# Shaping a nanobody against a DUF296 domain-containing protein

A phenylalanine on a helix, with acidic residues for neighbours, is the most distinctive feature of this site on the DUF296 domain-containing protein from Caldisphaera sp. The binder is a nanobody. All structures and outcomes here are computed predictions, with no experiment to confirm them.

Target sequence: MKHRIDKNFIIAKLDKDEDLMFQLENLAVLYNINAGIILTGIGMLKNFEVGYFNGSNYDSININERYELVSMHGSITKNEPRLHIHVGLASPKKELIGGHLIRATVDPLVELTILKIDGSFSRVYNPETNLKEFDPVI

Starting nanobody: QVQLQESGGGLVQAGGSLRLSCAVSGILSSFSGVYWYRQAPGKQRELVAIIYSLGNTAYADSAKGRFTISRDNTKNTVYLQMDNLKPEDTAVYYCNAYTPLDAYWGQGTQVTVSS

The two are predicted to dock like this:
């Protein structure tokens, strides 16, 4: 992975066979990100898992083939789950699928930009939704 | 409630080996992945390795070629085999089991590598 920070923008290029979620966690540690926004992510992914929240759990699919990463957005918080990421992925037939990103391997590359915000974001459990919900205030 | 317990830490000479264990009180295969982190005194916590439920692994550059993460679903346990240990590997090692909904931490195990 190659990366730098310019003001509050973290710009990274992930290389083939790097783990996407692992490298995002590394960037959060390296740059001390307690509040972040994933502005863009493009490239290609293989061996990925995307989920859909059914109200209690995530229903997920696993795809081993290489897909085009056409969108990637999310938030980074101080507490777990630190990363909340949704993706859009296009098959070789250009059919779009997507959802909540659980894991992915980079192939051949991913280009991404993260906005680091001063202070912190939190995840706060809401029993009505059964989710740890994003909270930009605490 | 899910509980994680690390074990296998201790004092070892440089060039030695340790195997850490992370025992999960629930069903290990129900987690999306398990991470190993470490934290040395006065330093930031750093990611060491991950193993996903499907068996995929990744390692920090400092761990590649020396550390091996593995799992045993029948024992609900994740292992970190640490070979060729160096003084800079001295830290408290934590496991973290992750789902898309939540994450659970152990209490940590001390690893001390003497020169």
């Amino acid at each position: 992975m190659k990366h730098r920070i310019d003001k509050n923008f973290i710009i990274a290029k992930l290389d083939k066979d790097e783990d996407l979620m692992f490298q995002l966690e590394n960037l959060a540690v390296l740059y001390n990100i307690n509040a972040g926004i994933i502005l863009t992510g493009i490239g290609m992914l293989k061996n990925f898992e995307v989920g859909y929240f059914n109200g209690s759990n995530y229903d997920s699919i696993n795809i081993n083939e290489r897909y085009e990463l056409v969108s990637m957005h999310g938030s980074i918080t101080k507490n777990e789950p630190r990363l909340h990421i949704h993706v859009g992925l296009a098959s070789p037939k250009k059919e779009l699928i997507g959802g909540h990103l659980i894991r992915a391997t980079v192939d051949p590359l991913v280009e991404l930009t993260i906005l680091k915000i001063d202070g912190s974001f939190s995840r706060v459990y809401n029993p009505e939704t059964n989710l740890k919900e994003f909270d930009p205030v605490i | 409630q899910v509980q994680l317990q690390e074990s296998g830490g201790g004092l070892v000479q440089a060039g030695g080996s340790l195997r850490l264990s992370c025992a999960v009180s629930g069903i290990l295969s129900s987690f999306s992945g398990v991470y190993w982190y470490r934290q040395a005194p006065g330093k930031q916590r750093e990611l060491v390795a991950i193993i996903y439920s499907l068996g995929n692994t990744a390692y920090a550059d400092s761990a590649k070629g020396r550390f091996t993460i593995s799992r045993d679903n029948t024992k609900n346990t994740v292992y970190l085999q640490m070979d060729n240990l160096k003084p800079e590997d001295t830290a408290v090692y934590y496991c973290n089991a992750y789902t898309p909904l939540d994450a659970y931490w152990g209490q940590g195990t001390q690893v001390t590598v003497s020169s």

Numbering is sequential along each chain and follows no antibody scheme. Each mutant is built on, and compared with, the best design so far, called the incumbent.

## 1. Y98V

Binder Y98, in CDR3, has no stable contact with the target. What happens when a small, branched valine replaces its ring?

Predicted affinity increases, and Y98V is carried forward. The valine makes no lasting contact either. Elsewhere, binder Q44 settles against target V29 and binder A60 against target F22, while binder Y37 loses its hydrogen bond to target E25. The benefit may be indirect, since contacts at position 98 do not explain it.

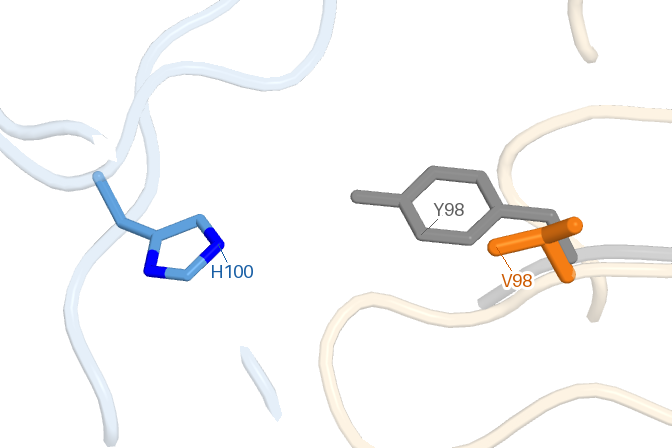
Y98V near target H100, with the old side chain in gray, the new one in orange and the target in blue. Only one of the repeated predictions is pictured each time, with dashes for its possible hydrogen bonds; the text goes by what most predictions agree on, which may be fewer bonds.

## 2. L101G

Binder L101, in CDR3, rests on the rings of target F53 and Y58. How does the loop fare with glycine here?

The mutant is predicted to bind more weakly. Glycine only grazes target Y58, P81, L131 and K132. The likely cost is the lost hydrophobic packing, perhaps along with a floppier loop.

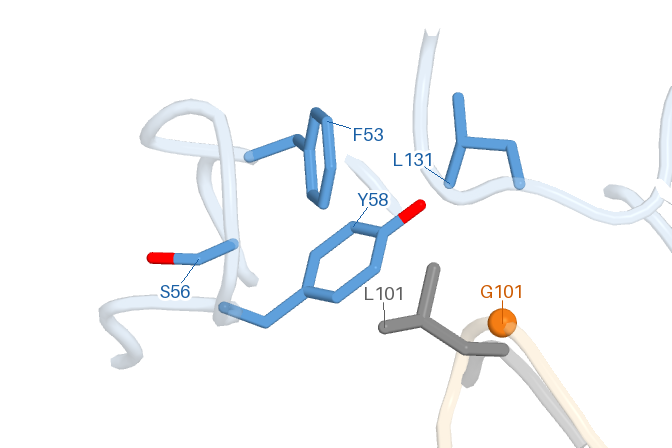
L101G with target F53, S56, Y58 and L131.

## 3. S32D

Binder S32, in CDR1, just brushes target I102. What does a negatively charged aspartate do in its place?

Predicted binding is far weaker. The aspartate presses on target I102, which binder P100 no longer contacts, and binder L101 trades target Y58 for L131. A carboxylate is probably costly to bury against isoleucine, and the extra bulk may displace CDR3.

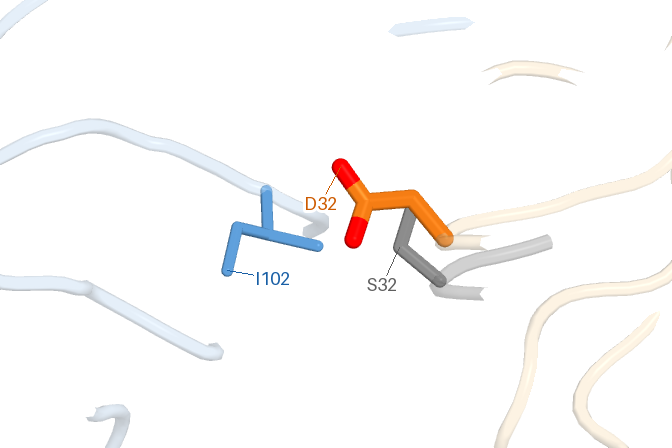
S32D beside target I102.

## 4. A58S

Binder A58, in CDR2, lies against target D19 and F22. What follows when serine adds a hydroxyl?

The mutant comes out behind in the prediction. Serine keeps those contacts and forms a hydrogen bond to target D19, and binder L101 reaches target L131, but binder W105 loses its hydrogen bond to target E80. In this setting, the new bond may not repay that loss and the cost of stripping water from the hydroxyl.

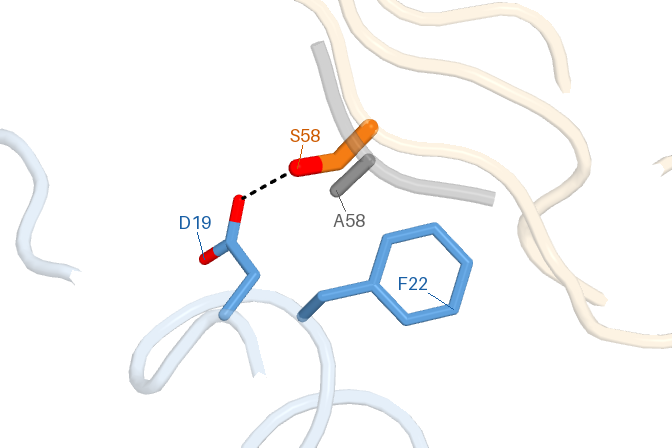
A58S with target D19 and F22.

## 5. P100V

Binder P100, in CDR3, sits against target Y58 and I102. How does valine, similar in size but without the ring, compare?

Predicted affinity decreases. Valine keeps these partners and adds target H100, and binder L101 gains target L131. However, binder Q44 leaves target V29 and binder L47 leaves target E25. Proline restricts the backbone, so it may hold CDR3 in a shape that valine supports less well.

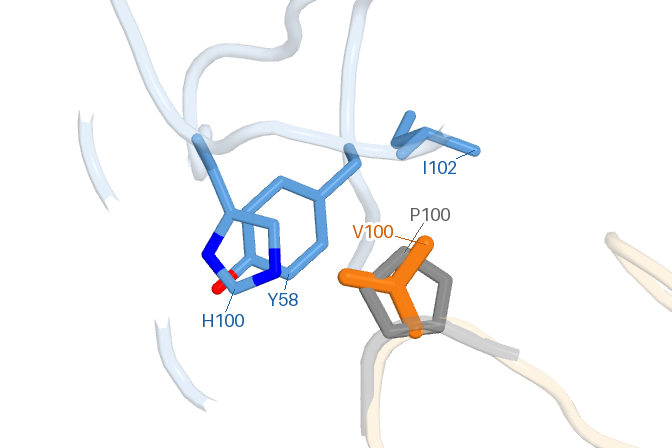
P100V with target Y58, H100 and I102.

## 6. P100I

Isoleucine offers more hydrophobic surface than valine. What happens when it replaces binder P100 against target Y58 and I102?

Predicted binding is weaker than the incumbent's. Isoleucine touches target Y58, H100 and I102, and binder L101 again picks up target L131. The framework contacts survive this time, which points to the missing proline ring as the likelier cause.

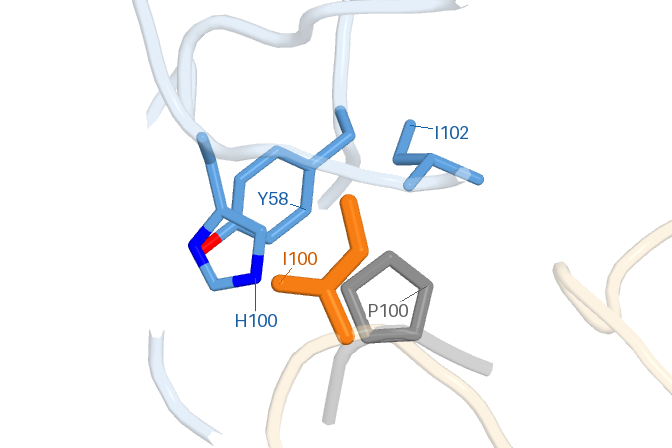
P100I with target Y58, H100 and I102.

## 7. G33A

Binder G33, in CDR1, makes no persistent contact with the target. What does adding a methyl group do?

Predicted affinity is about the same, so the incumbent stays. Alanine does not engage the target either. The contacts of binder Q44 with target V29 and binder A60 with target F22 drop away, suggesting that they contribute little here.

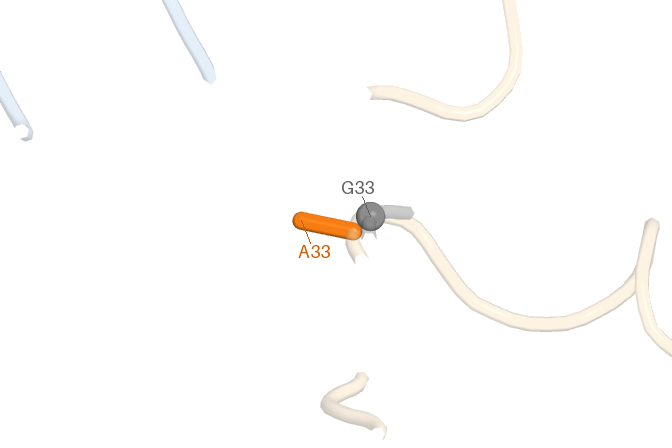
G33A, with no target residue close enough to be drawn.

## 8. Y52E

Binder Y52, in CDR2, hydrogen-bonds to target D19 and lies against both D19 and R103. How does glutamate suit a spot flanked by an acid and a base?

The mutant is predicted to bind more weakly. Glutamate still touches target R103, but the hydrogen bond gives way to a like charge near target D19. Other contacts rearrange: binder L54 moves from target N62 to R103, binder Y35 and L47 gain target E25 and N26 respectively, and binder Q44 leaves target V29. Repulsion and the loss of the tyrosine's contacts probably outweigh any attraction to the arginine.

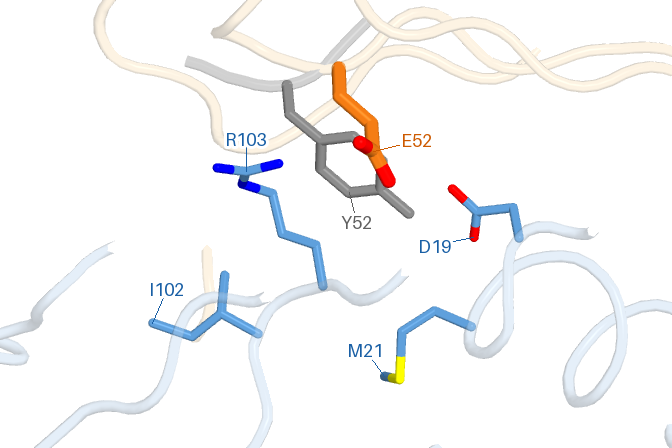
Y52E with target D19, M21, I102 and R103.

## 9. P100L

Leucine branches farther from the backbone than valine or isoleucine. How does it do in place of binder P100, on target Y58 and I102?

It comes out behind in the prediction. Leucine contacts target Y58, H100 and I102, and binder L101 adds target L131. Valine, isoleucine and leucine all extend the local packing yet trail proline, so backbone shape seems to matter more here than hydrophobic surface.

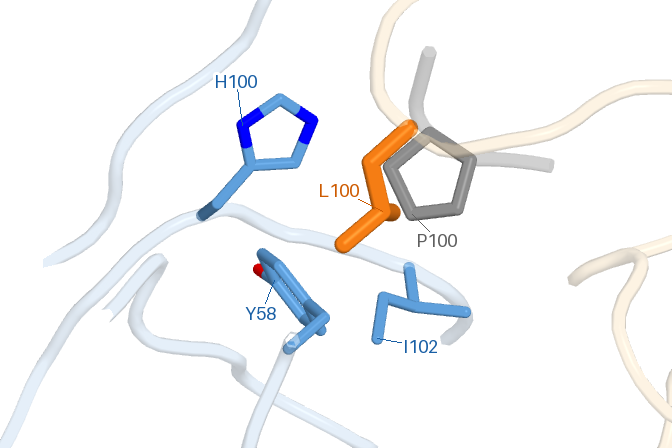
P100L with target Y58, H100 and I102.

## 10. S32Y

Binder S32 has only a glancing contact with target I102. What happens with tyrosine, which is large and uncharged?

Predicted affinity decreases sharply. The tyrosine lies against target I102, and binder Q44 loses target V29. Since aspartate and tyrosine both fare so poorly, charge cannot be the whole explanation. This position probably has room only for a small side chain.

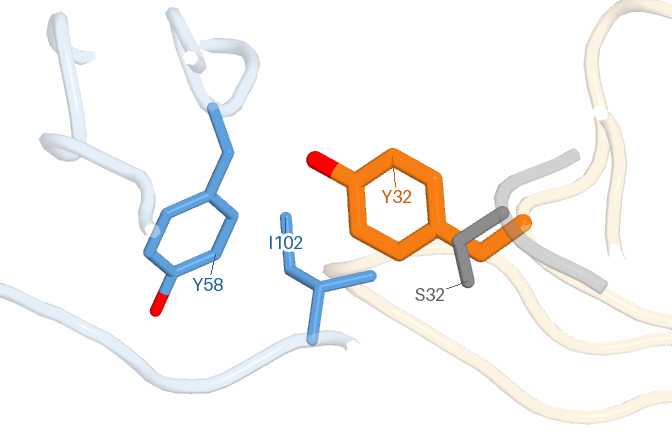
S32Y with target Y58 and I102.

## 11. Y59W

Binder Y59, in CDR2, skims target F22. What comes of giving it tryptophan's larger ring system?

Predicted binding is essentially unchanged, and the incumbent remains. Tryptophan also only skims target F22. Binder A60 loses its contact with that ring, while binder R45 moves away from the like charge of target R82. Position 59 appears too peripheral for ring size to count.

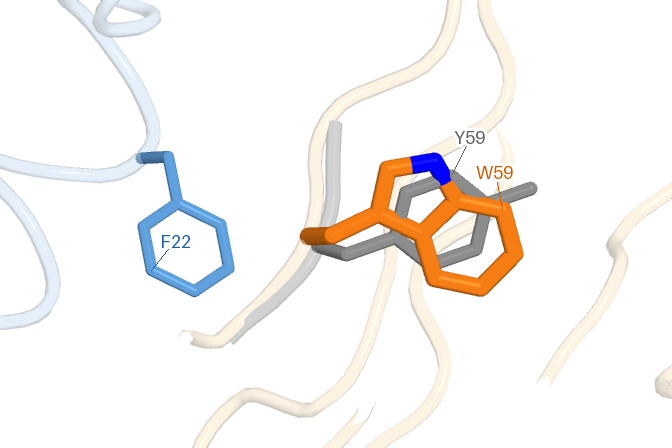
Y59W beside target F22.

## 12. A58S+V98W

Binder A58 touches target D19 and F22, while binder V98 has no regular partner. What happens when they become serine and tryptophan together?

The mutant is predicted to bind more tightly, and both changes join the incumbent. Binder S58 keeps its packing and hydrogen-bonds to target D19, while binder W98 reaches target I102. Binder Y37 regains its hydrogen bond to target E25, although binder Q44, L47 and A60 lose their packing on target V29, E25 and F22 respectively.

This mutant differs from mutant 4 only at position 98, so tryptophan makes the difference between them, plausibly by covering the hydrophobic isoleucine. Whether serine helps alongside it is unknown, because V98W is not tried alone.

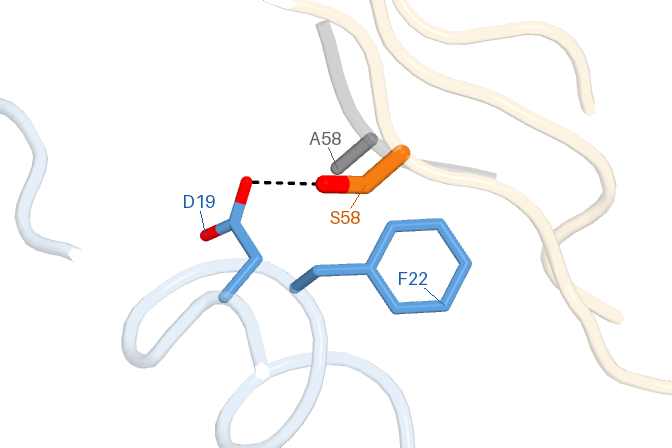
The A58S change of this pair, with target D19 and F22.

## 13. Y52E+D102E

Binder Y52 contacts target D19 and R103, and binder D102, in CDR3, forms a salt bridge with target K132. What if both become glutamate?

The mutant falls far behind in the prediction. No reliable binding arrangement emerges, so its contacts cannot be read. Y52E is unfavourable alone in mutant 8 and probably contributes, but the share due to D102E cannot be separated out.

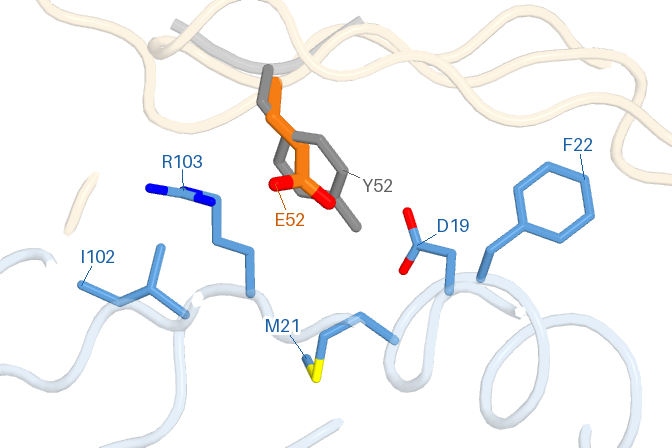
Y52E, with the mutant laid onto the earlier design's pose, beside target D19, M21, F22, I102 and R103.

## 14. N96K

Binder N96, at the base of CDR3, scarcely reaches target E80. What does a longer, positively charged lysine do there?

Predicted binding is stronger, and N96K is kept. The lysine forms salt bridges with target E25 and E80. Binder Q44 returns to target V29 and hydrogen-bonds to its backbone, and binder L47 regains target E25. Lysine's length and charge probably let it use acidic groups that asparagine leaves largely untouched.

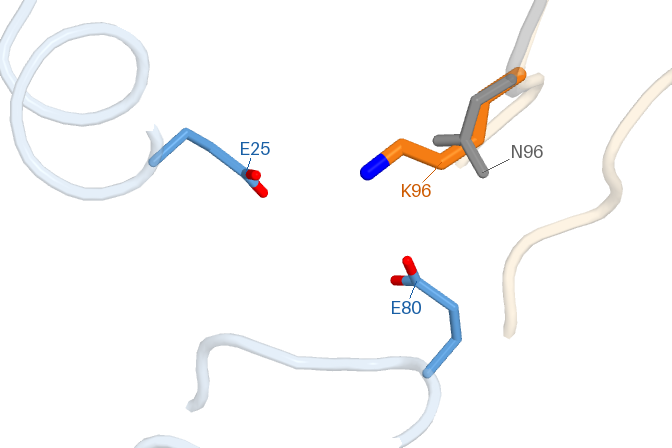
N96K with target E25 and E80.

## 15. L101V

Binder L101 lies on target F53 and Y58. How does valine, still hydrophobic but shorter, compare?

Predicted affinity decreases, so leucine stays. Valine touches the same rings and also target L131, while binder Q44 loses its hydrogen bond to the backbone of target V29. Taken with the glycine result, this suggests that leucine's reach fits the aromatic patch better than a shorter residue can.

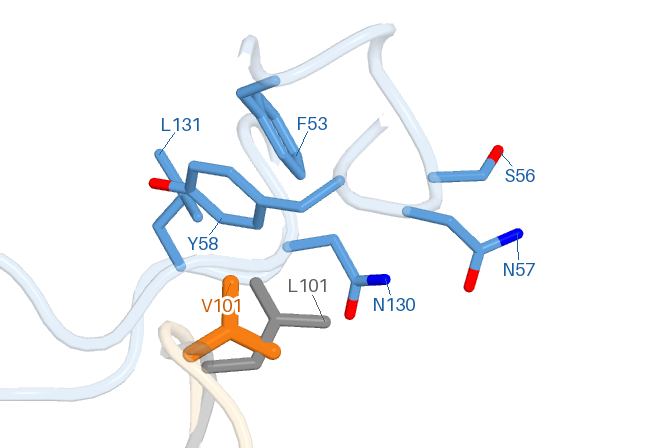
L101V with target F53, S56, N57, Y58, N130 and L131.

## What this target asks of a binder

The best design overall is mutant 14, which differs from the start by A58S+N96K+Y98W. Its predicted binding is far stronger than the starting nanobody's, and its interface is modelled with confidence.

Final sequence: QVQLQESGGGLVQAGGSLRLSCAVSGILSSFSGVYWYRQAPGKQRELVAIIYSLGNTSYADSAKGRFTISRDNTKNTVYLQMDNLKPEDTAVYYCKAWTPLDAYWGQGTQVTVSS

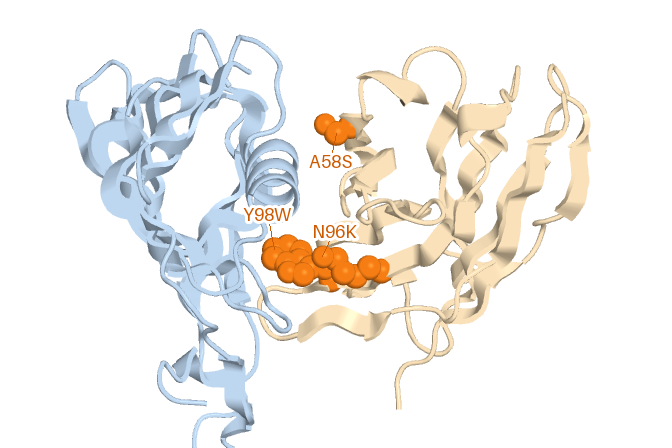
The whole final complex, with the target in pale blue, the binder in pale orange and the side chains that differ from the start as orange spheres.

In CDR3, the predictions favor a long, positive side chain at binder position 96 to meet target E25 and E80, and tryptophan at 98 against target I102. They prefer proline at 100, on target Y58, H100 and I102, and leucine at 101, on target F53 and Y58. Binder D102 retains its salt bridge to target K132, though its value is not tested separately.

In CDR2, they favor tyrosine over glutamate at binder position 52, beside target D19 and R103. Binder L47, I50, S58 and A60 surround target F22, while binder Y37 and Q44 hydrogen-bond to target E25 and the backbone of target V29. The serine at 58 also bonds to target D19, but has no demonstrated benefit of its own.

The predictions argue against an acid next to target D19, a larger residue at binder position 32, an open aliphatic chain in place of binder P100, and a shorter side chain at binder position 101. The changes tried at binder positions 33 and 59 make little difference. A new contact is not enough by itself, since several mutants gain one and are still predicted to bind more weakly.